The site on this cupin domain-containing protein from Kamptonema posed a mixed chemical problem. Its strands and loops displayed tryptophan, tyrosine and aliphatic side chains beside lysines and an arginine, so a binder had to cover a hydrophobic surface while accommodating positive charge. The starting design was a helical minibinder of 86 residues. Every structure and binding effect described here was computed, not measured.

Target sequence: MKSLPILEKTAIDSGEIVNVSPSQTLDNHVHASTEYMMVLEGELELAMQNPKIGWWYRKICVSGECYEIRPGWVHHVTNLSGERDAMIQRFYE

Starting design: QPPFDFDKYENEGYTIAQVLTLIVSFLQGDPGIPSEEFVADSIEKLKASYDEVEKLLKDNGIDDDDTEFIIDVLKEIVEKAEAARQ

Here is the predicted structure of the unmutated complex.
Amino acid sequence: MKSLPILEKTAIDSGEIVNVSPSQTLDNHVHASTEYMMVLEGELELAMQNPKIGWWYRKICVSGECYEIRPGWVHHVTNLSGERDAMIQRFYE
Amino acid sequence: QPPFDFDKYENEGYTIAQVLTLIVSFLQGDPGIPSEEFVADSIEKLKASYDEVEKLLKDNGIDDDDTEFIIDVLKEIVEKAEAARQ
Repeated sequence: MKSLPILEKTAIDSGEIVNVSPSQTLDNHVHASTEYMMVLEGELELAMQNPKIGWWYRKICVSGECYEIRPGWVHHVTNLSGERDAMIQRFYE
Repeated sequence: QPPFDFDKYENEGYTIAQVLTLIVSFLQGDPGIPSEEFVADSIEKLKASYDEVEKLLKDNGIDDDDTEFIIDVLKEIVEKAEAARQ
């Protein structure tokens, strides 16, 4: 399970917490290191693309799950709810 | 079931990325996918093709770690598509 768990509870407390407003997309960005995203509240769509193949992989991310974002991949998240905030916590290797 | 004939797609001018996008679109139920039979056939062909997909990804300059991740993603998509057809 590649999305597991350098994210122990203590590490979760140290990560960057981000609120995603209804219908908001957090901008595309790229990191040189692996990102792990934990969904703390709500649901979001994660979109990831390896720039060499141009394929967009889209996944609905649910509360309590952790997701791996590969180094060098372009990615963004969107809160698909028109009514409720979502909240994520991000960690970097 | 025979694997995907990736040489056929290449001869028709499709890149590996375009073929993977089409396959993923079929398996995730995107609009324009016409039939359950085609989805079932695509599942079986993709399952027979992971080694060739891996080779094609590496031949296109995708490193080993990303290749492994992409193969794992395709397997997850296939597993979800199979479960949905139960």

Binder helix 4 supplied most of the starting interface. Its D66 and E76 formed salt bridges with target R70 and K59, respectively, while F69, I70, V73 and I77 covered a patch that included target W55, Y57 and W73. The preceding binder loop met target K52 and I53, and helix 2 lay against target I53 and W55. Each candidate was made from, and compared with, the best design up to that point, called the baseline. Substitution positions always refer to the binder.

Candidate 1 changed D to E at position 65 and E to Q at position 82, both in helix 4. D65 had grazed target R70, and E82 had no lasting target contact. Applied to this binder, the pair was predicted to be neutral for binding, and it was not kept. E65 formed a salt bridge with target R70, perhaps adding little because binder D66 already paired with that arginine.

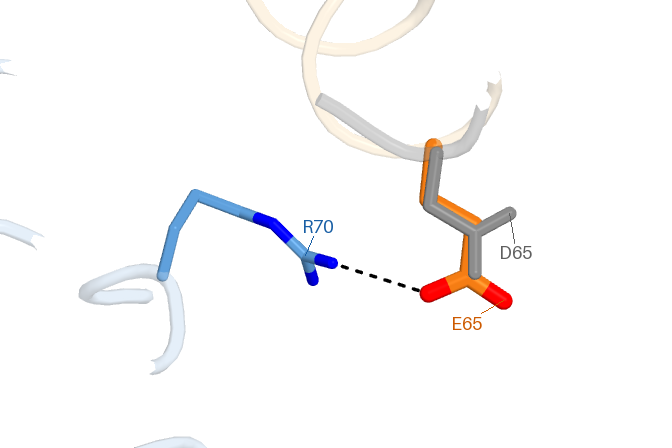
D to E at position 65 is shown beside target R70, with the old side chain gray, the new one orange and the target blue. The close-ups each come from a single predicted structure, whose polar contacts are dashed; some don't hold up in repeat predictions, and the text doesn't count them.

Candidate 2 changed I to L at position 62, a loop residue that had rested on target K52 and I53. Bearing this substitution, the binder was predicted to bind more strongly, and it became the baseline. L62 lay against target N50 and K52, and binder N60 gained contact with target I53. Leucine branches farther from the backbone than isoleucine, which probably let the two loops fit together better.

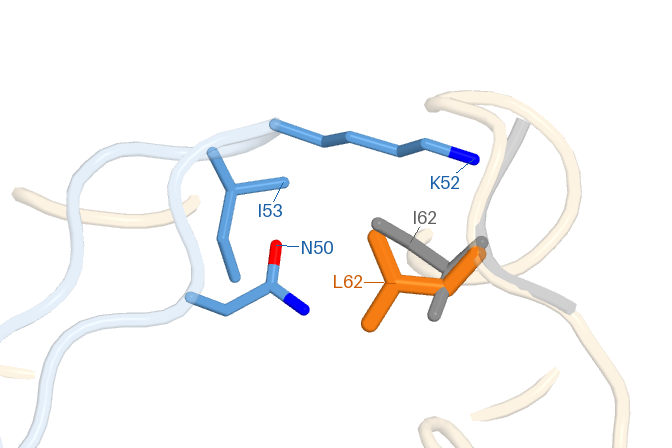
I to L at position 62 is shown with target N50, K52 and I53.

Candidate 3 changed L to Y at position 62, D to Y at position 66 and E to D at position 76. L62 had touched target N50 and K52, D66 had engaged target R70 and W73, and E76 had paired with target K59. The variant's predicted grip loosened greatly. No reliable binding arrangement emerged. Added bulk and disrupted salt bridges were plausible causes, but could not be separated.

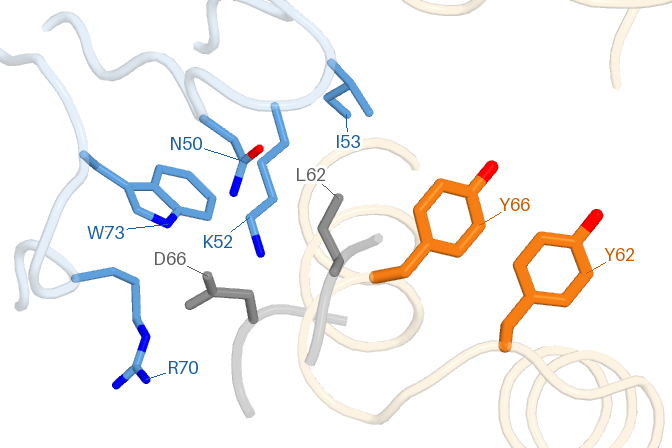
L to Y at position 62 and D to Y at position 66 are overlaid on the baseline pose near target N50, K52, R70 and W73.

Candidate 4 changed only D to W at position 66. The aspartate had formed a salt bridge with target R70 and had both hydrogen-bonded to and rested on target W73. The substitution was predicted to be highly detrimental to binding, and the binder could not be placed with confidence. A small carboxylate can pair with arginine while accepting a hydrogen bond, a role that a large neutral indole presumably could not fill.

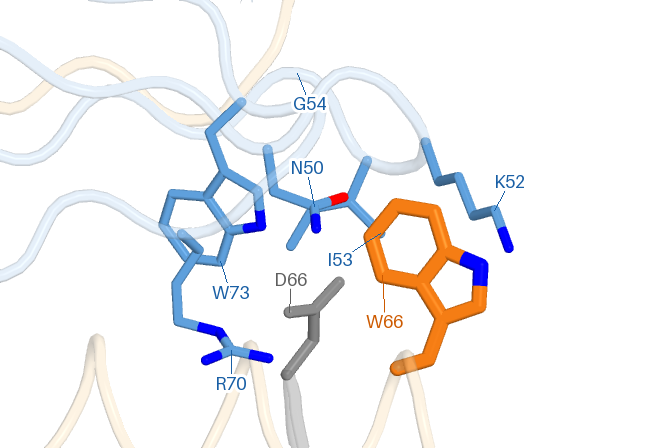
D to W at position 66 is overlaid on the baseline pose near target N50, R70 and W73.

Candidate 5 changed T to I at position 21 in helix 2 and K to N at position 55 in helix 3. T21 had hydrogen-bonded to target W55, whereas binder K55 had no persistent target contact. With these substitutions, the binder was expected to bind far less strongly. I21 lay against target W55, but binder A17 and L20 lost that ring and I16 lost target I53. Replacing the hydroxyl with a larger nonpolar group may have displaced helix 2, although this change was not tested alone.

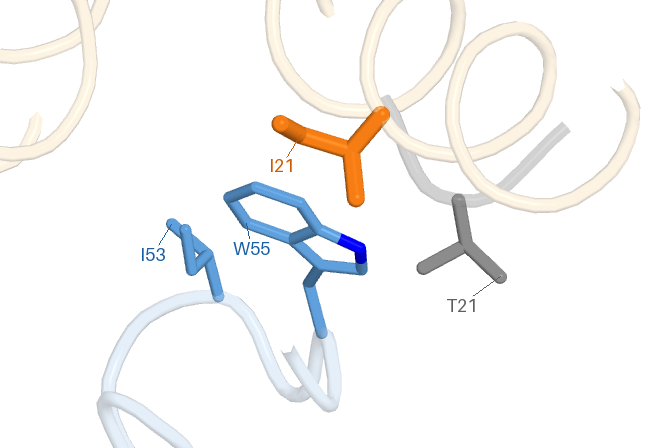
T to I at position 21 is shown with target I53 and W55, the old binder overlaid on the new pose.

Candidate 6 changed D to I at position 66 and V to Q at position 73. D66 had held target R70 and W73, and binder V73 had rested on target Y57. The modelled grip loosened sharply, leaving no dependable pose. The pair removed a charge beside the arginine and put a polar amide at a hydrophobic contact, either of which could have been costly.

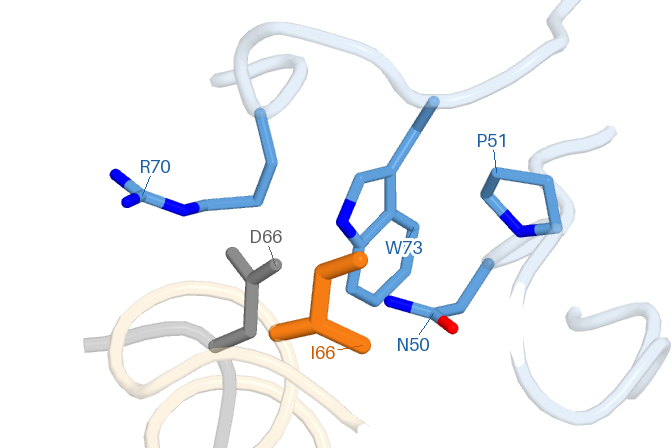
D to I at position 66 is overlaid on the baseline pose near target N50, R70 and W73.

Candidate 7 changed T to I at position 21, D to E at position 65 and I to M at position 77. The old residues had, respectively, hydrogen-bonded to target W55, brushed target R70 and lain on target Y57. The combination was predicted to be strongly detrimental to binding. I21 touched the tryptophan, E65 paired with the arginine and M77 stayed on the tyrosine, but binder A17, N60 and L62 lost target W55, I53 and N50, respectively. The resemblance to candidate 5 cast suspicion on I21.

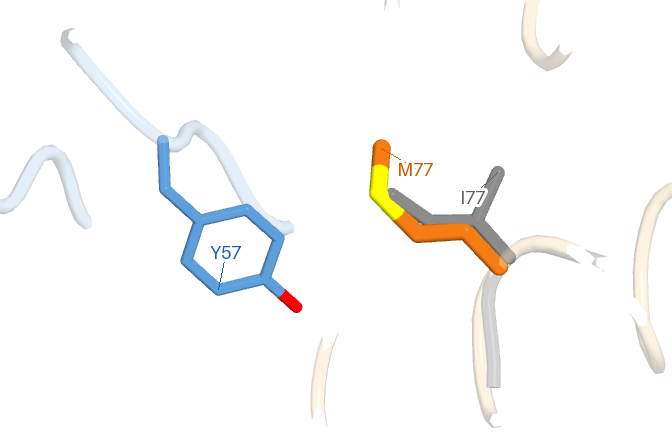
I to M at position 77 is shown with target Y57.

Candidate 8 changed E to D at position 76 and I to F at position 77, where the old residues had paired with target K59 and contacted target Y57. Bearing both, the binder was predicted to bind less strongly. F77 still met the tyrosine, but D76 made no lasting target contact. Aspartate, one methylene shorter than glutamate, probably could not reach the lysine.

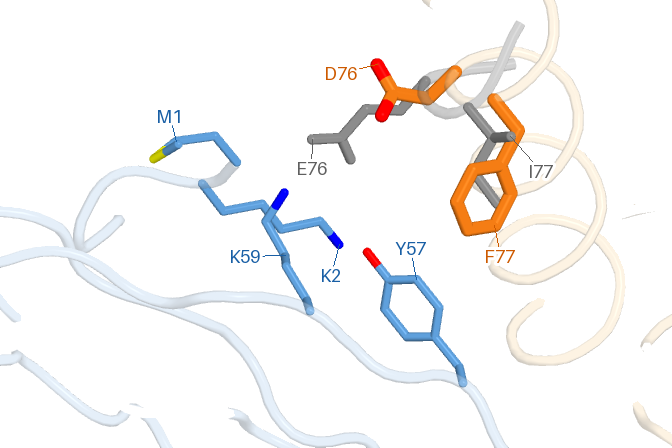
E to D at position 76 and I to F at position 77 are shown with target M1, K2, Y57 and K59.

Candidate 9 changed L to I at position 62 and D to E at position 65. L62 had lain against target N50 and K52, and D65 had skimmed target R70. The computed grip loosened. I62 returned to target K52 and I53, binder N60 lost target I53, and E65 formed its salt bridge. Because E65 had been part of a neutral pair in candidate 1, the loss of leucine was the likelier cause.

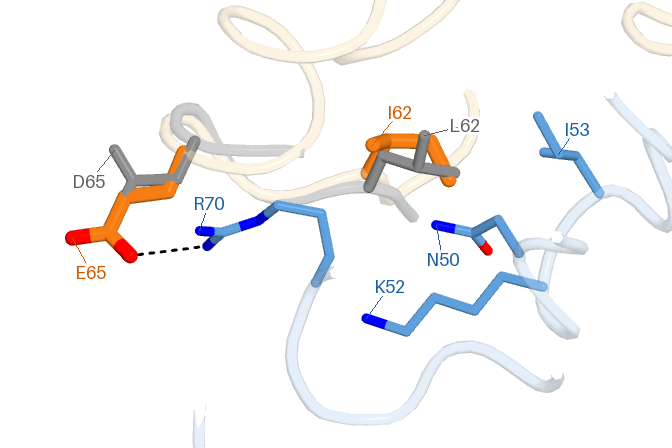
L to I at position 62 and D to E at position 65 are shown with target N50, K52, I53 and R70.

Candidate 10 changed I to L at position 43, L to F at position 62 and K to E at position 75. Only L62 had steadily touched the target, at N50 and K52. The set was predicted to be very detrimental to binding, and no trustworthy complex resulted. An aromatic ring may have been too bulky for the loop, though the other substitutions could have contributed.

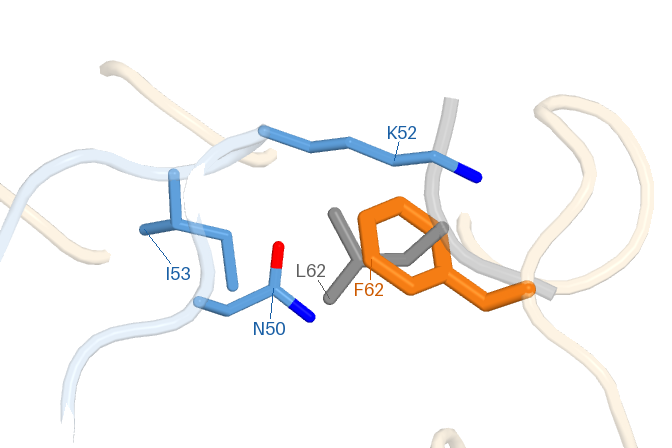
L to F at position 62 is shown with target N50, K52 and I53.

Candidate 11 changed A to T at position 17 and G to F at position 61. A17 had sat against target W55, and G61 in the loop had made a backbone hydrogen bond to target K52. So substituted, the binder was expected to bind much less strongly, and its placement was uncertain. Threonine may have crowded the tryptophan, or the loop may have needed a backbone shape that glycine adopts more easily.

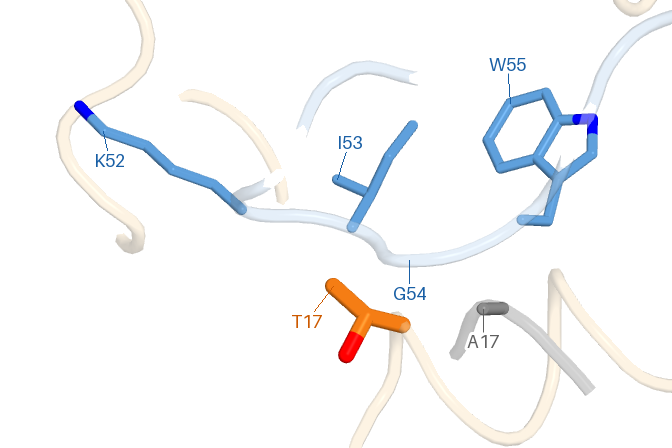
A to T at position 17 is shown with target K52, I53, G54 and W55.

Candidate 12 changed L to F at position 57, a helix 3 residue that had only grazed target I53. The variant's predicted grip loosened. F57 settled onto that isoleucine and binder V24 gained target W55, but binder I16 and N60 lost target I53, and binder I70 lost target W55. The larger ring apparently won its contact at the expense of the surrounding fit.

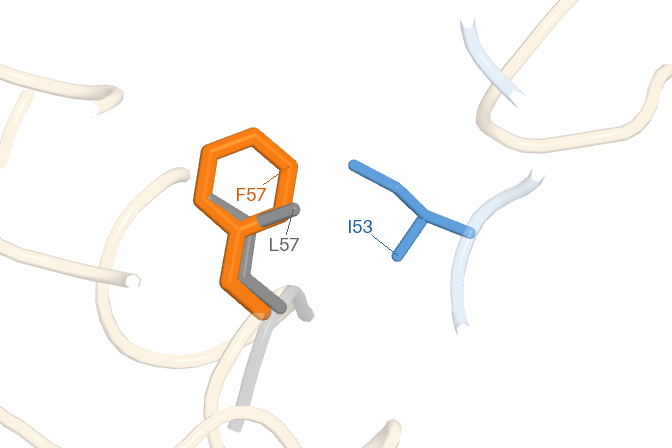
L to F at position 57 is shown with target I53.

Candidate 13 changed D to L at position 5 in helix 1 and I to L at position 77. D5 had no sustained target contact, and I77 had rested on target Y57. The pair was predicted to be beneficial for binding and joined L62 in the baseline. L5 made no lasting contact either, L77 only brushed the tyrosine, and binder N60 lost target I53. The contacts did not explain the gain, and neither substitution could be credited alone.

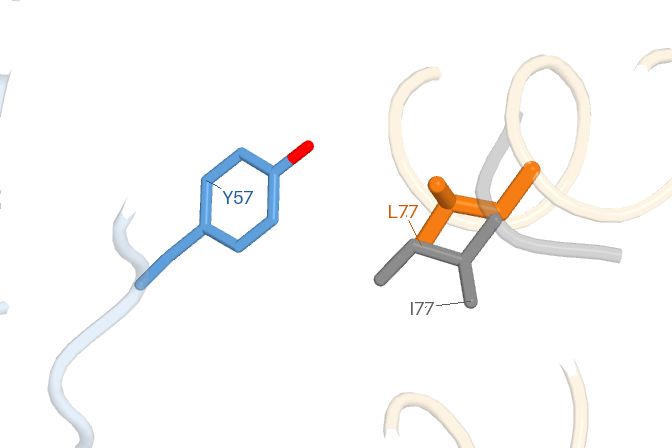
I to L at position 77 is shown with target Y57.

Candidate 14 changed K to Q at position 55, I to F at position 70 and E to D at position 76. In the new baseline, binder K55 had no regular target partner, I70 lay on target W55 and W73, and E76 touched target M1 and hydrogen-bonded to its backbone. Bearing these substitutions, the binder was predicted to bind far less strongly. No reliable pose was found. Phenylalanine may have overfilled the space by the tryptophans, and shortening E76 may also have mattered.

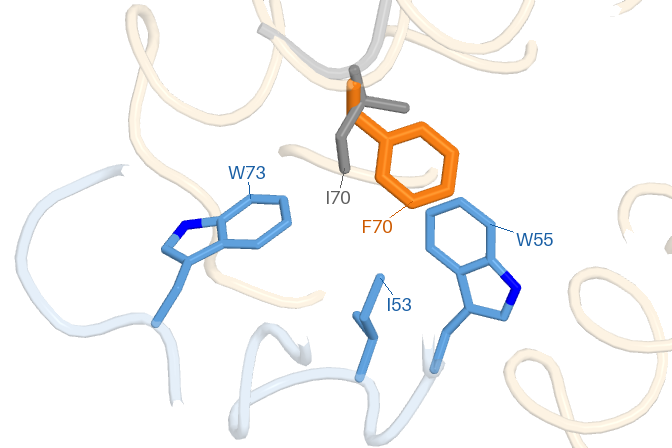
I to F at position 70 is shown with target I53, W55 and W73.

Candidate 15 changed L to S at position 20, I to R at position 70 and D to N at position 72. L20 had contacted target W55, I70 had contacted target W55 and W73, and D72 had formed a salt bridge with target K2. The modelled grip loosened severely, with no well-defined complex. Together the changes probably stripped nonpolar cover from the tryptophans and made the binder less complementary to a basic site.

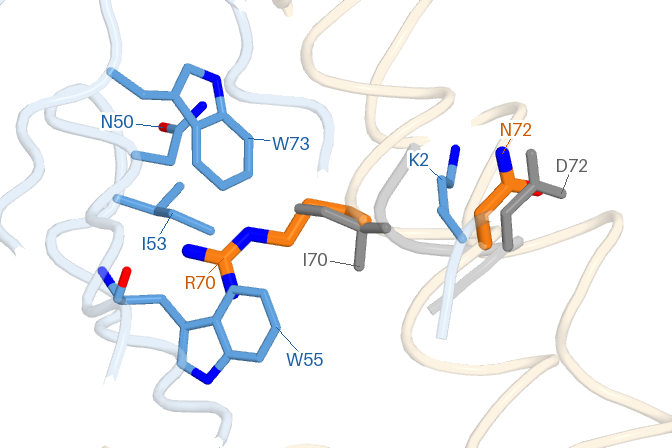
I to R at position 70 and D to N at position 72 are overlaid on the baseline pose near target K2, W55 and W73.

Candidate 16 changed L to F at position 62, D to E at position 65 and L to M at position 77. L62 had by then rested on target N50 and I53, while D65 and L77 lightly touched target R70 and Y57. The combination was predicted to be highly detrimental to binding. F62 shifted to target K52 and I53, E65 paired with the arginine and M77 lay on the tyrosine. Binder Q28 and E76 gained hydrogen bonds, but I16, A17 and D66 lost contacts with target I53, W55 and N50, respectively, suggesting a less favorable seating.

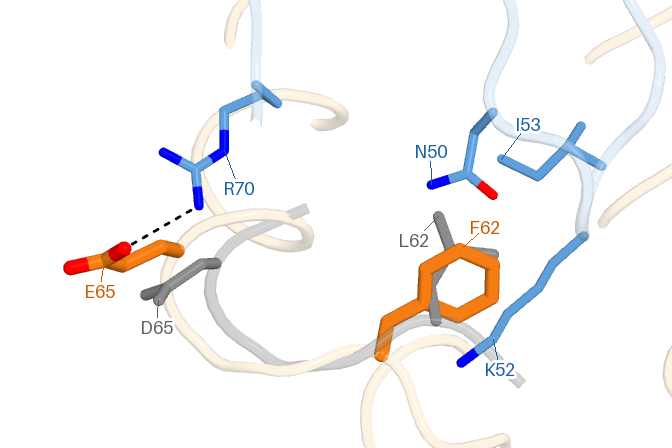
L to F at position 62 and D to E at position 65 are shown with target N50, K52, I53 and R70.

Candidate 17 changed E to I at position 10, V to I at position 73 and K to E at position 80. V73 had contacted target Y57, and the others had no stable target partner. With these substitutions, the binder was predicted to bind more strongly, and all three entered the baseline. I73 reached target W55 as well as Y57, E80 just reached target K59, and I10 made no lasting contact. Fuller packing and a better charge match were both plausible, but neither was isolated.

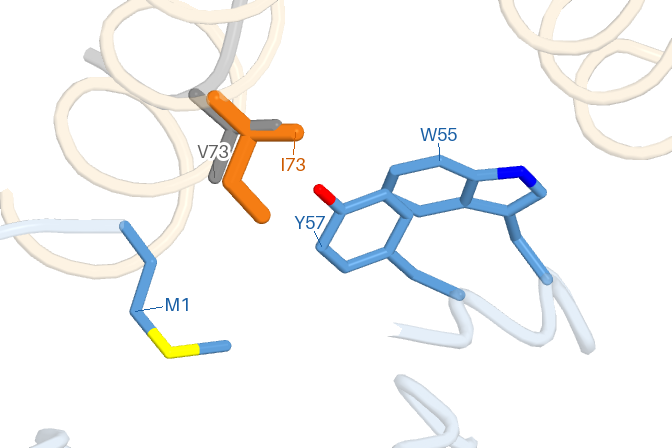
V to I at position 73 is shown with target M1, W55 and Y57.

Candidate 18 changed T to M at position 21, D to M at position 66 and E to I at position 76. T21 had skimmed target W55 and W56, D66 had held target R70 and W73, and E76 had again paired with target K59. The computed grip loosened greatly, and the binder had no reliable placement. Replacing the salt-bridging carboxylates with nonpolar side chains was a likely contributor.

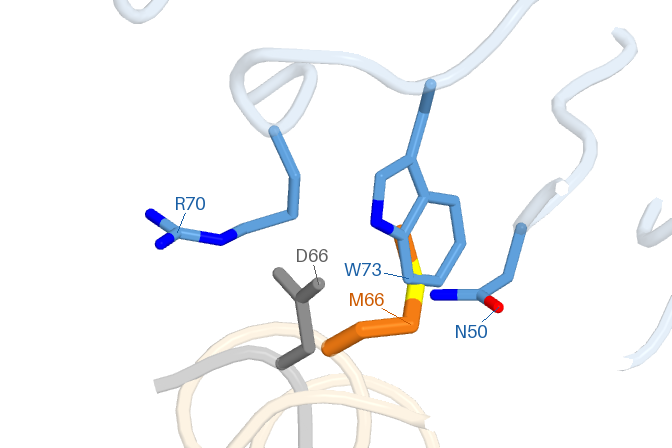
D to M at position 66 is overlaid on the baseline pose near target N50, R70 and W73.

Candidate 19 changed only L to F at position 62, where leucine had lain against target N50 and I53. Applied to this binder, the substitution was predicted to be strongly detrimental to binding. F62 moved to target K52 and I53. Binder A17, L20 and I70 lost target W55, which T21 and V24 met instead, and Q28 hydrogen-bonded to the backbone of target R58. The ring alone thus appeared to shift the binder across the site, consistent with candidates 10 and 16.

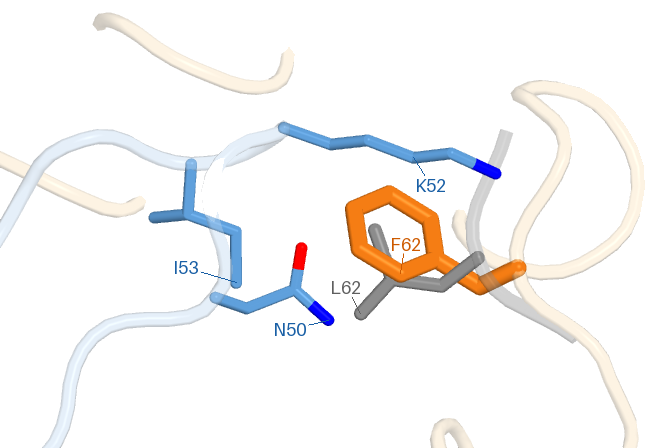
L to F at position 62 is shown with target N50, K52 and I53.

The best design overall was candidate 17, which was predicted to bind far better than the start. It carried forward L62 from candidate 2 and L5 and L77 from candidate 13, together with its own I10, I73 and E80.

Final design: QPPFLFDKYINEGYTIAQVLTLIVSFLQGDPGIPSEEFVADSIEKLKASYDEVEKLLKDNGLDDDDTEFIIDILKELVEEAEAARQ

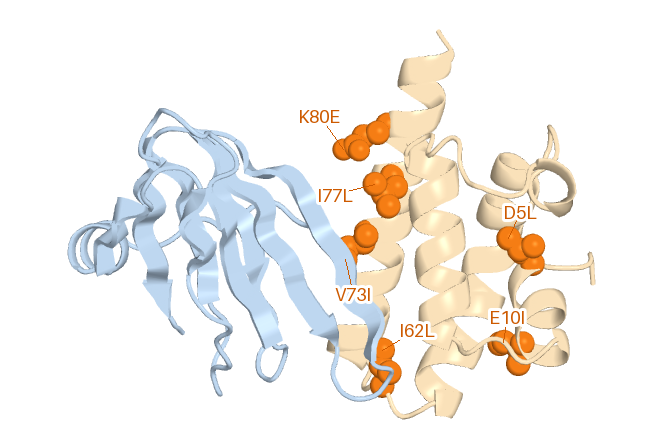
The whole final complex is shown with the target pale blue, the binder pale orange and the side chains that differ from the start as orange spheres.

The predictions favored a binder that covered the target's aromatic patch mostly with aliphatic side chains and met its basic residues with carboxylates. Binder A17, L20, I70 and I73 covered target W55, while V24 and I73 covered target Y57. Binder F69, which was never varied, lay across target M48, E68, R70 and W73. In the binder loop, G61 hydrogen-bonded to target K52, and position 62 favored leucine over isoleucine and, by a wide margin, phenylalanine. Position 66 favored aspartate, which engaged target R70 and W73, and position 76 appeared to need the reach of glutamate to pair with target K59.

The predictions most directly disfavored aromatic bulk at binder positions 57, 62 and 66. Evidence from combined substitutions also argued against aliphatic or methionine replacements of D66, larger nonpolar residues at position 21, phenylalanine or arginine at position 70, and shortening or neutralizing E76. A new contact was not enough in itself, and candidates that disturbed the existing packing around target W55 were consistently predicted to bind less well.